Reshaping a nanobody against a SUKH-3 domain protein

The target is a SUKH-3 domain-containing protein from Actinomycetes, possibly one domain of a longer chain.

Target sequence: MDLDVSSESRAALAAQGWTKDRSVDVSALIGRLEAVGFRVDDWMRGVLGSLVGIRVSPVNEDGVNFQNGDPFVVDPLAIGVRHFSEARELQDRFKVTFCPLGWWLCRSHVYFSTEGPVVASLPGVIWHVGSTLSEAIDMMLLGNRPLVRLLSEDGMESRDF

Starting nanobody: EVQLVESGGGLVQPGGSLRLSCVGSGRSISDALMGWYRQAPGQEPEFLARIFSSGFTYYADSVKGRFTISRDLAKSTVYLQMDYLKPEDTAVYYCNALYERRGSSAWGQGTQVTVSS

Predicted structure:
């Protein structure tokens, strides 16, 4: 699966063994996600088959807008099975179908969608990570733009995509 | 870089209280979202409480009403007051600093809390 990420992000993924032809068997993983309530379409299946098990530490900590030093880890079961109520709230709030991807900054839970949006959730804060999966991967690996809060319990306004 | 050191853990009887401290150095904590988490052996870390840079506080349902997060910026310290402790509160307690604008987080080494008769 071609992820349409930047050349820098592609190189970082490749250093961890990723190729556009990578396809891990995720049938059992998806069965477990669906058993707790996730709806995983064919495109989401392709994404998970391409990325599951990948762990990327940022290689460029001098990002112009955002200096993320935390790894991006693709482990959908680690968050999805235990946190379906979180995903349901996000789906209801943002009117998209989310699939768990893994974790990122401060152990936030990353969710991606067929509609495009990718969010990272931690208790009390929701971030917009990208309007597409490719933008979100570039953000998590490169810090190429400011991080945007969508929801914060400290009285900041909620935002739509 | 911020360095975080937790203290105040120990052995306490059920129904007792403890106050944990987390001292930050190397970077001011005033711009950070400071948090407390805990981890029991073989389990995933559990979020407990967060204090935002604004001073607003947010709690996990499991500890709301028993735990209180606070900070003293002059001392570069974040606290967790834990009241009416139960055996299920036994864990290693970690302080966390999240610098949202910089995109960095840091964790302390942890302090053991044991609630037992």
């Amino acid at each position: 699966m071609d992820l349409d990420v930047s050349s820098e992000s592609r190189a970082a993924l490749a250093a961890q063994g990723w190729t556009k032809d990578r396809s891990v068997d995720v049938s059992a993983l998806i069965g477990r996600l669906e058993a707790v309530g996730f709806r995983v379409d064919d495109w989401m299946r392709g994404v998970l088959g391409s990325l599951v098990g990948i762990r990327v530490s940022p290689v460029n900590e001098d990002g112009v807008n955002f200096q993320n030093g935390d790894p991006f880890v693709v482990d959908p079961l680690a968050i999805g099975v235990r946190h379906f109520s979180e995903a349901r709230e996000l789906q209801d709030r943002f009117k998209v179908t989310f699939c768990p991807l893994g974790w990122w900054l401060c152990r936030s839970h990353v969710y991606f969608s067929t509609e495009g949006p990718v969010v990272a959730s931690l208790p009390g804060v929701i971030w917009h990570v990208g309007s597409t999966l490719s933008e979100a991967i570039d953000m998590m690996l490169l810090g190429n733009r400011p991080l945007v809060r969508l929801l914060s319990e400290d009285g900041m306004e909620s935002r739509d995509f | 870089e911020v360095q975080l050191v937790e203290s105040g853990g120990g052995l306490v009887q059920p129904g007792g209280s403890l106050r944990l401290s987390c001292v930050g150095s190397g970077r001011s904590i005033s711009d950070a979202l400071m948090g407390w988490y805990r981890q029991a052996p073989g389990q995933e870390p559990e979020f407990l409480a967060r204090i935002f840079s604004s001073g607003f506080t947010y709690y996990a349902d499991s500890v709301k009403g028993r735990f209180t997060i606070s900070r003293d910026l002059a001392k570069s310290t974040v606290y967790l007051q834990m009241d009416y402790l139960k055996p299920e509160d036994t864990a290693v307690y970690y302080c966390n600093a999240l610098y949202e604008r910089r995109g960095s987080s840091a964790w302390g080494q942890g302090t053991q809390v044991t609630v037992s008769s």

The target site combines strands carrying Leu105, Trp127 and Arg149 with loops around Gln67, Pro123 and Glu153. Numbering is sequential along each chain, not by an antibody scheme. Mutated residues belong to the nanobody, and the partners they touch belong to the target.

All structures and effects here come from computation, not from experiment. Each design is built on the best so far, called the parent, and compared with it.

1. Problem: In CDR3, Glu100 hydrogen-bonds to target Trp127 and forms a salt bridge with Arg149, packing against both. Gain, loss or no change from glutamate 100 to aspartate? Solution: A predicted loss. Aspartate keeps the hydrogen bond and salt bridge but stops packing against Arg149, so the shorter side chain probably fits less snugly.

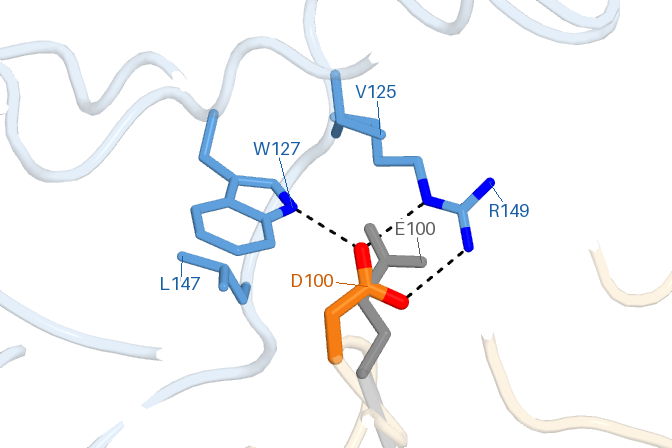
Glutamate 100 to aspartate near Trp127 and Arg149, with the old side chain gray, the new one orange and target residues blue. Only one of the repeated predictions is pictured each time, with dashes for its possible hydrogen bonds; the text follows the consensus of the predictions, so the two can differ.

2. Problem: In CDR2, Phe52 rests on Gly124, Val125 and Asp154, and Tyr58 on Pro123, Gly124 and Glu153, while CDR3's Arg101 only grazes Asn65 and Phe66. What affinity change is expected from phenylalanine 52 to proline, tyrosine 58 to aspartate and arginine 101 to lysine? Solution: A decrease. Pro52 and Lys101 find no stable partner, and Asp58 only brushes the target. Losing the aromatic packing is the likely cost.

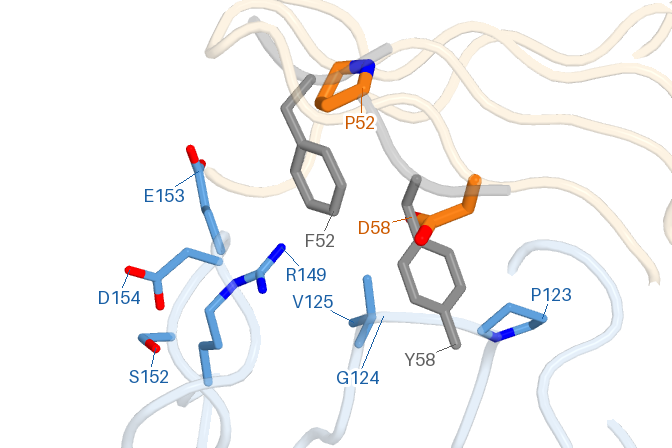
Phenylalanine 52 to proline and tyrosine 58 to aspartate near Pro123, Gly124 and Glu153.

3. Problem: Phe56 lies against Glu153 and Asp154, Leu98 against Leu105, Cys106 and Trp127, and Arg101 hardly reaches the target. Do phenylalanine 56 to leucine, leucine 98 to phenylalanine and arginine 101 to methionine compromise recognition? Solution: Yes, severely, in the prediction. Leu56 loses Glu153, while Phe98 and Met101 keep their predecessors' partners. These modest shifts do not explain so large a drop.

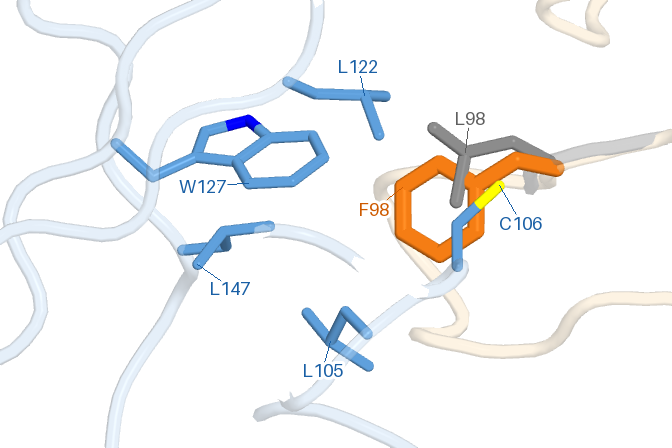
Leucine 98 to phenylalanine near Leu105, Cys106 and Trp127.

4. Problem: Gly103 in CDR3 makes a backbone hydrogen bond with Gly69. What does glycine 103 to isoleucine do to the interaction? Solution: It tightens the modelled interaction, and this becomes the parent. Ile103 packs against Phe66, Leu105 and Leu147, and its backbone now pairs with Asn65 and Gln67. Covering this hydrophobic patch and repositioning the loop may both help in this parent.

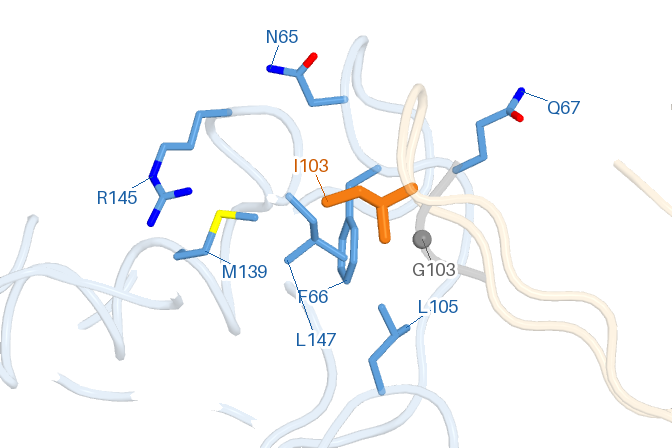
Glycine 103 to isoleucine near Phe66, Leu105 and Leu147.

5. Problem: Arg50 hydrogen-bonds to the Pro123 backbone, Ser54 to Asp154, and Ser105 to Asn68 and Asp70. Which way does binding move with arginine 50 to aspartate, serine 54 to tryptophan and serine 105 to aspartate? Solution: Sharply downward in the prediction, with no reliable placement of the nanobody. Asp105 might repel target Asp70, or the tryptophan might be too bulky, but both are guesses.

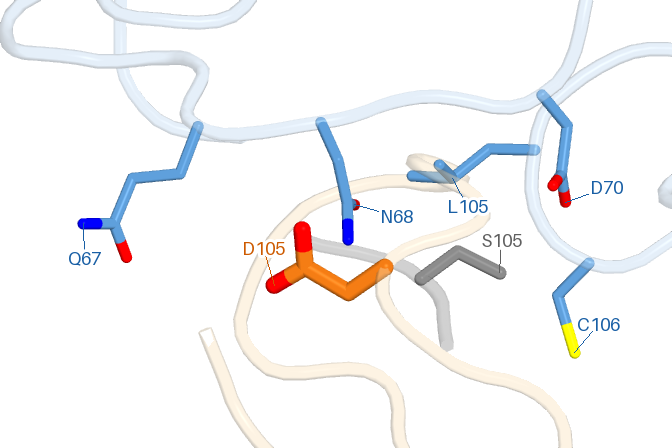
Serine 105 to aspartate, laid onto the parent's pose, near Asn68 and Asp70.

6. Problem: Phe52 sits against Gly124, Val125 and Asp154. Gain, loss or no change from phenylalanine 52 to histidine? Solution: No real change is predicted, and the parent stays. Histidine hydrogen-bonds to Arg149 and the Gly124 backbone, apparently making up for the lost packing.

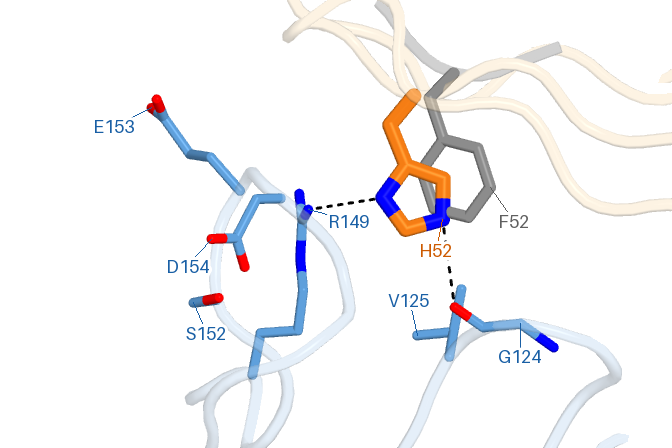
Phenylalanine 52 to histidine near Gly124, Val125 and Arg149.

7. Problem: Glu100 now has a backbone bond with Leu147, alongside its Trp127 hydrogen bond and Arg149 salt bridge. What is the expected affinity change for glutamate 100 to glutamine? Solution: A large decrease. Neutral glutamine keeps the Trp127 hydrogen bond but loses packing on that ring, the salt bridge and the backbone bond. This parent seems to rely on that set of contacts.

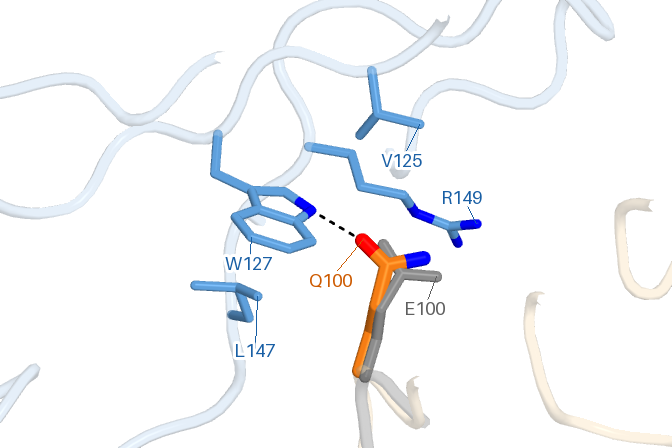
Glutamate 100 to glutamine near Trp127, Leu147 and Arg149.

8. Problem: Ser53 in CDR2 has no lasting contact with the target. Does serine 53 to threonine compromise recognition? Solution: No, predicted recognition is essentially unaffected, and the parent stays. Threonine finds no partner either, so its extra methyl group probably has little to act on here.

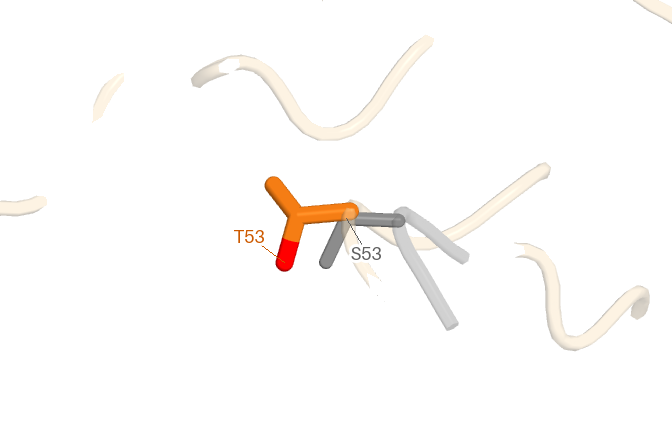
Serine 53 to threonine, with no target residue close enough to draw.

9. Problem: Arg50 bonds to the Pro123 backbone, Phe56 leans on Glu153 and Asp154, and Ser105 touches Asn68, Asp70 and Leu105. What do arginine 50 to isoleucine, phenylalanine 56 to lysine and serine 105 to threonine do to the interaction? Solution: They tighten it in the model, and all three carry forward. Ile50 makes a hydrophobic contact with Leu122, Lys56 lies against acidic Glu153, and Thr105 hydrogen-bonds to Asn68 and Asp70. The nanobody's framework Tyr37 also engages Cys106 and Arg107. Each pairing looks compatible, but the credit cannot be divided.

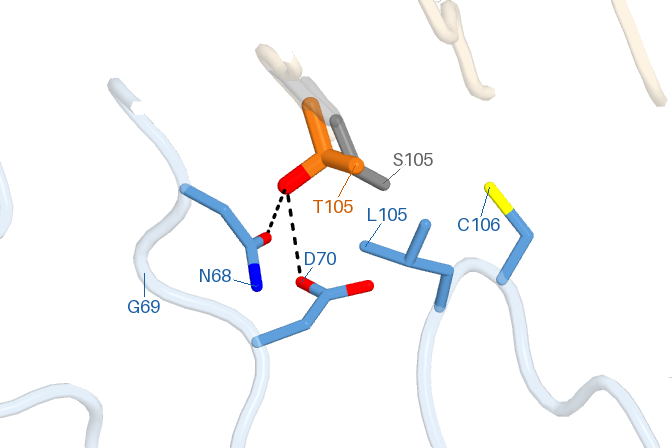
Serine 105 to threonine near Asn68, Asp70 and Leu105.

10. Problem: Tyr58 covers Pro123, Gly124 and Glu153, Glu100 holds Trp127 and Arg149, and Ile103 sits on Phe66, Leu105 and Leu147. Which way does binding move with tyrosine 58 to histidine, glutamate 100 to isoleucine and isoleucine 103 to valine? Solution: Downward, by prediction. Val103 keeps the hydrophobic patch, but His58 reaches only Pro123, and Ile100 merely packs against Arg149. Lost polar bonds, including the one to Trp127, plausibly contribute.

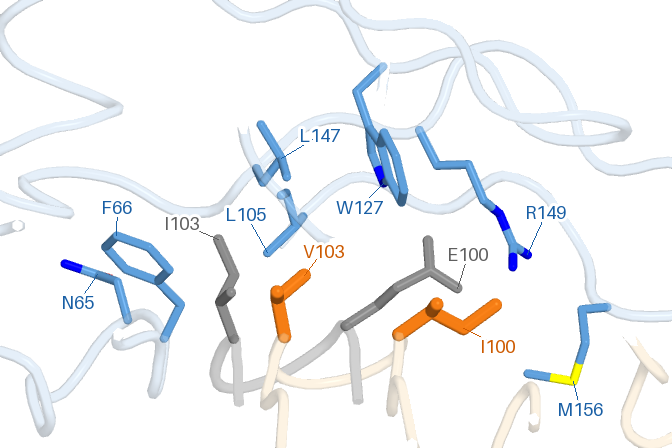
Isoleucine 103 to valine and glutamate 100 to isoleucine near Phe66, Trp127 and Arg149.

11. Problem: Ser54 and Tyr58 both hydrogen-bond to Glu153, and Leu98 nestles against Leu105, Cys106 and Trp127. Gain, loss or no change from serine 54 to alanine, tyrosine 58 to threonine and leucine 98 to phenylalanine? Solution: A computed loss. Thr58 gains a bond to the Pro123 backbone and Phe98 reaches Leu147, but both Glu153 hydrogen bonds disappear. The additions seemingly fail to compensate.

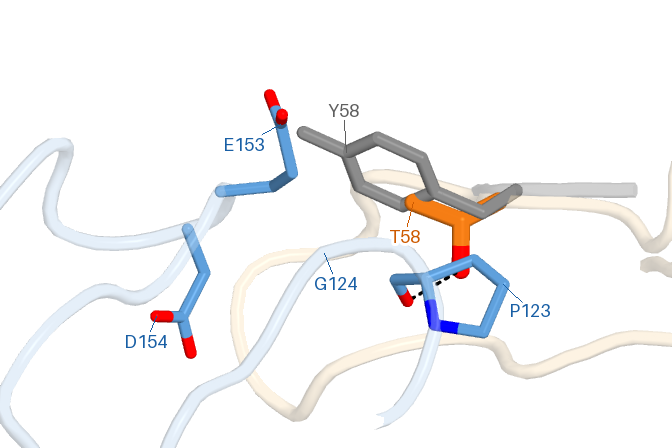
Tyrosine 58 to threonine near Pro123, Gly124 and Glu153.

12. Problem: Ile50 touches Leu122, Glu100 bonds to Trp127 and Arg149, and Ile103 pairs its backbone with Asn65, Gln67 and Asn68. What affinity change is expected from isoleucine 50 to arginine, glutamate 100 to leucine and isoleucine 103 to leucine? Solution: A large decrease. Arg50 still meets Leu122, but Leu100 offers only packing, and Leu103 keeps its backbone bond only with Gln67. Hydrophobic contact may be a poor substitute for those polar bonds.

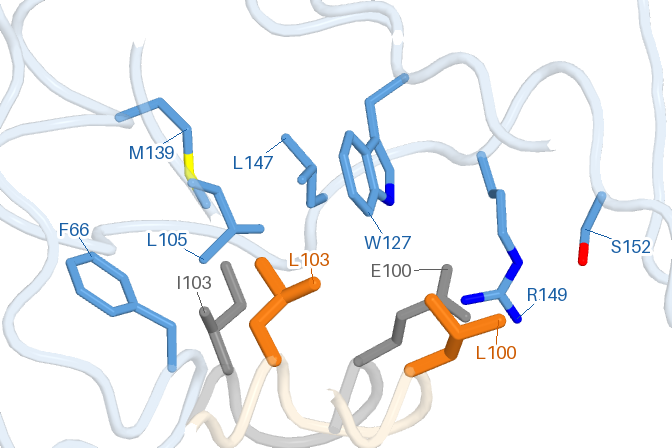
Isoleucine 103 to leucine and glutamate 100 to leucine near Phe66, Trp127 and Arg149.

13. Problem: Ile50 rests on Leu122, Ile103 on the hydrophobic patch, and Thr105 bonds to Asn68 and Asp70. Does reverting isoleucine 50 to arginine, isoleucine 103 to glycine and threonine 105 to serine compromise recognition? Solution: Yes, predicted recognition suffers. The starting contacts return at these positions, and nanobody Tyr37 lets go of Cys106 and Arg107. Surrendering several gains at once probably accounts for the decline.

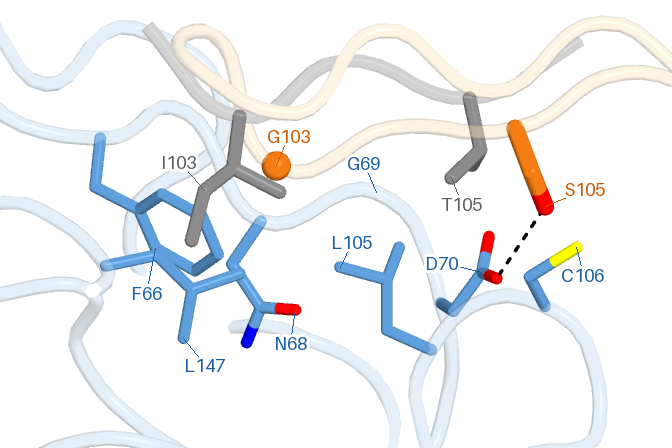
Isoleucine 103 to glycine and threonine 105 to serine near Phe66, Asp70 and Leu105.

14. Problem: Leu33 in CDR1 skims Trp127 and Arg149, Ser54 bonds to Glu153, and Ile103 grips the loop around Phe66. What do leucine 33 to asparagine, serine 54 to glutamate and isoleucine 103 to tyrosine do to the interaction? Solution: They loosen it in the model. Asn33 stays peripheral, Glu54 trades Glu153 for a salt bridge with Arg149, and Tyr103 leaves the loop for Trp104 and Gly143. Nanobody Lys56 also loses Glu153, so disruption in both CDR2 and CDR3 may contribute.

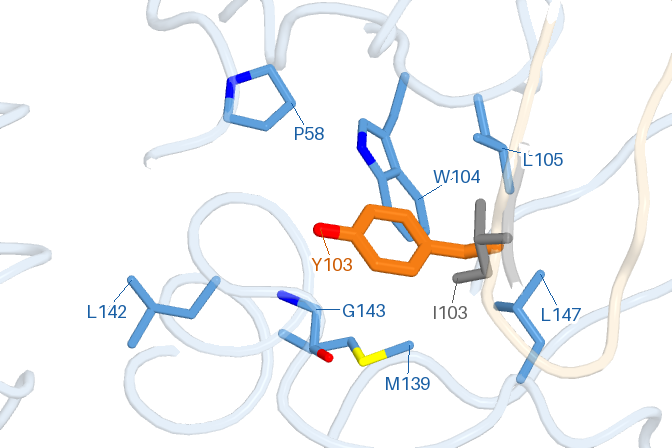
Isoleucine 103 to tyrosine near Trp104, Leu105, Gly143 and Leu147.

15. Problem: Ile103 packs on Phe66, Asn68, Leu105 and Leu147. Which way does binding move with isoleucine 103 to glycine alone? Solution: Predicted binding stays about flat, and the parent is kept. Glycine makes only glancing contact, but nanobody Glu100 picks up Leu147 and Thr105 bonds to Gly69, perhaps compensating. Isoleucine's benefit thus seems to depend on context, and the loss in design 13 probably involves position 50 or 105.

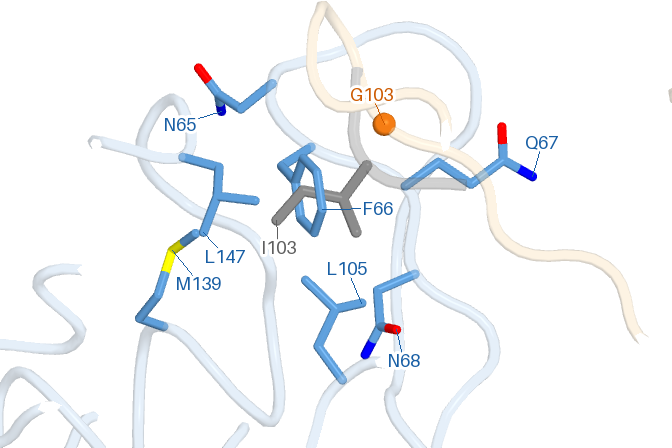
Isoleucine 103 to glycine near Phe66, Gln67 and Leu105.

16. Problem: Phe52 spans Pro123, Gly124, Val125 and Glu153, Ser53 has no steady partner, and Glu100 bonds to Trp127 and Arg149. Gain, loss or no change from phenylalanine 52 to histidine, serine 53 to threonine and glutamate 100 to glutamine? Solution: A predicted gain, giving a new parent. His52 hydrogen-bonds to the Pro123 backbone, Thr53 bonds to Asp154 through backbone and side chain, and Gln100 keeps the Trp127 bond. Nanobody Glu44 adds a salt bridge with Arg55. Singly, on an earlier parent, these mutations were neutral or very damaging in the model. Here the new polar contacts may outweigh the lost Arg149 bridge.

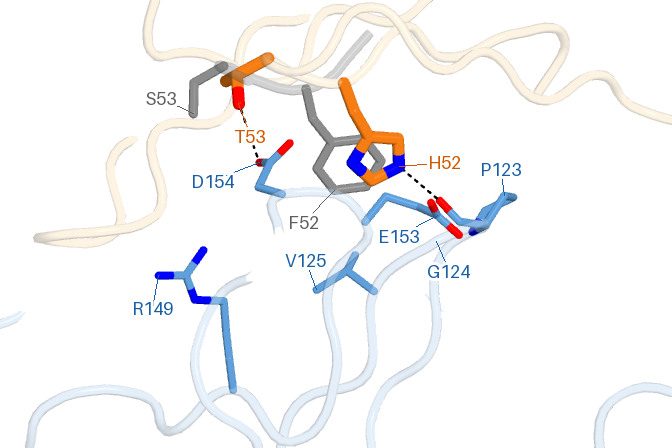
Phenylalanine 52 to histidine and serine 53 to threonine near Pro123, Glu153 and Asp154.

17. Problem: Thr53 packs against Asp154 and hydrogen-bonds to it. What is the expected affinity change for threonine 53 to isoleucine? Solution: None to speak of, so threonine stays. Isoleucine preserves the packing and backbone bond, suggesting that the hydroxyl is dispensable.

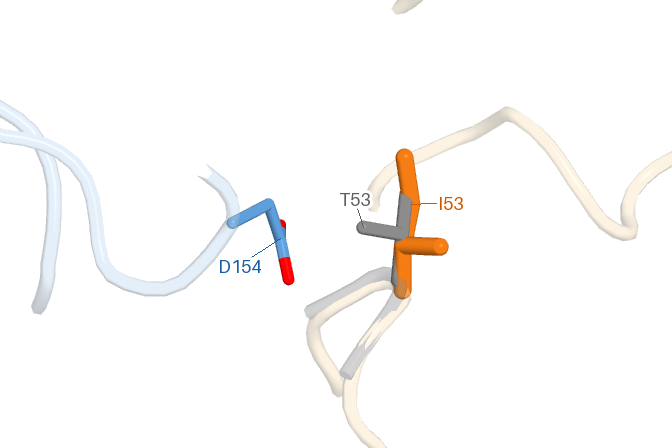
Threonine 53 to isoleucine beside Asp154.

Design 16 is the best overall, with a confidently modelled interface and far better predicted binding than the start. It carries Ile50, His52, Thr53, Lys56, Gln100, Ile103 and Thr105.

Final nanobody: EVQLVESGGGLVQPGGSLRLSCVGSGRSISDALMGWYRQAPGQEPEFLAIIHTSGKTYYADSVKGRFTISRDLAKSTVYLQMDYLKPEDTAVYYCNALYQRRISTAWGQGTQVTVSS

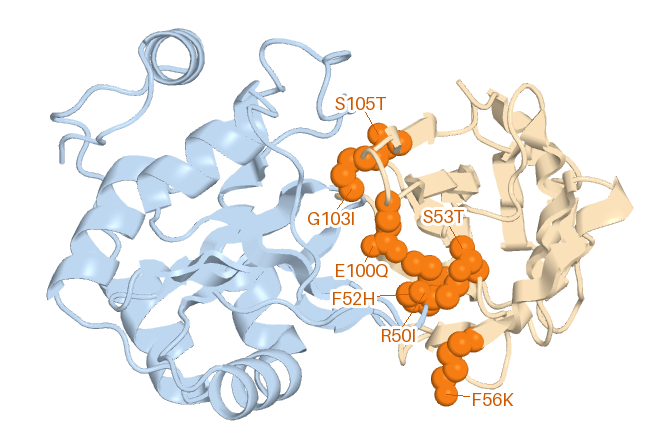
The final complex, with the target pale blue, the nanobody pale orange and side chains that differ from the start as orange spheres.

What does this target want? In CDR3, the predictions favor leucine at 98 against target Leu105, Cys106 and Trp127, and a long polar residue at 100 that hydrogen-bonds to Trp127. Glutamine works there only in the final combination. Isoleucine at 103 suits the Phe66, Leu105 and Leu147 patch, though it is not always needed, and threonine at 105 offers a small polar partner for Asn68.

In CDR2, they favor a ring at 52 and tyrosine at 58 over target Pro123, Gly124 and Glu153, with Thr53 and Ser54 presenting backbone bonds to Asp154. Ile50 and Lys56 belong to a favorable combination but are untested alone. The nanobody's framework contributes too, with Tyr37 and Glu44 meeting target Arg107.

The predictions argue against aspartate at 100 and, from combined mutations only, against aliphatic residues at 100, smaller residues at 58, phenylalanine at 98, tyrosine at 103 and aspartate at 50 or 105. They also caution against judging a mutation once, since its effect can change with the rest of the binder.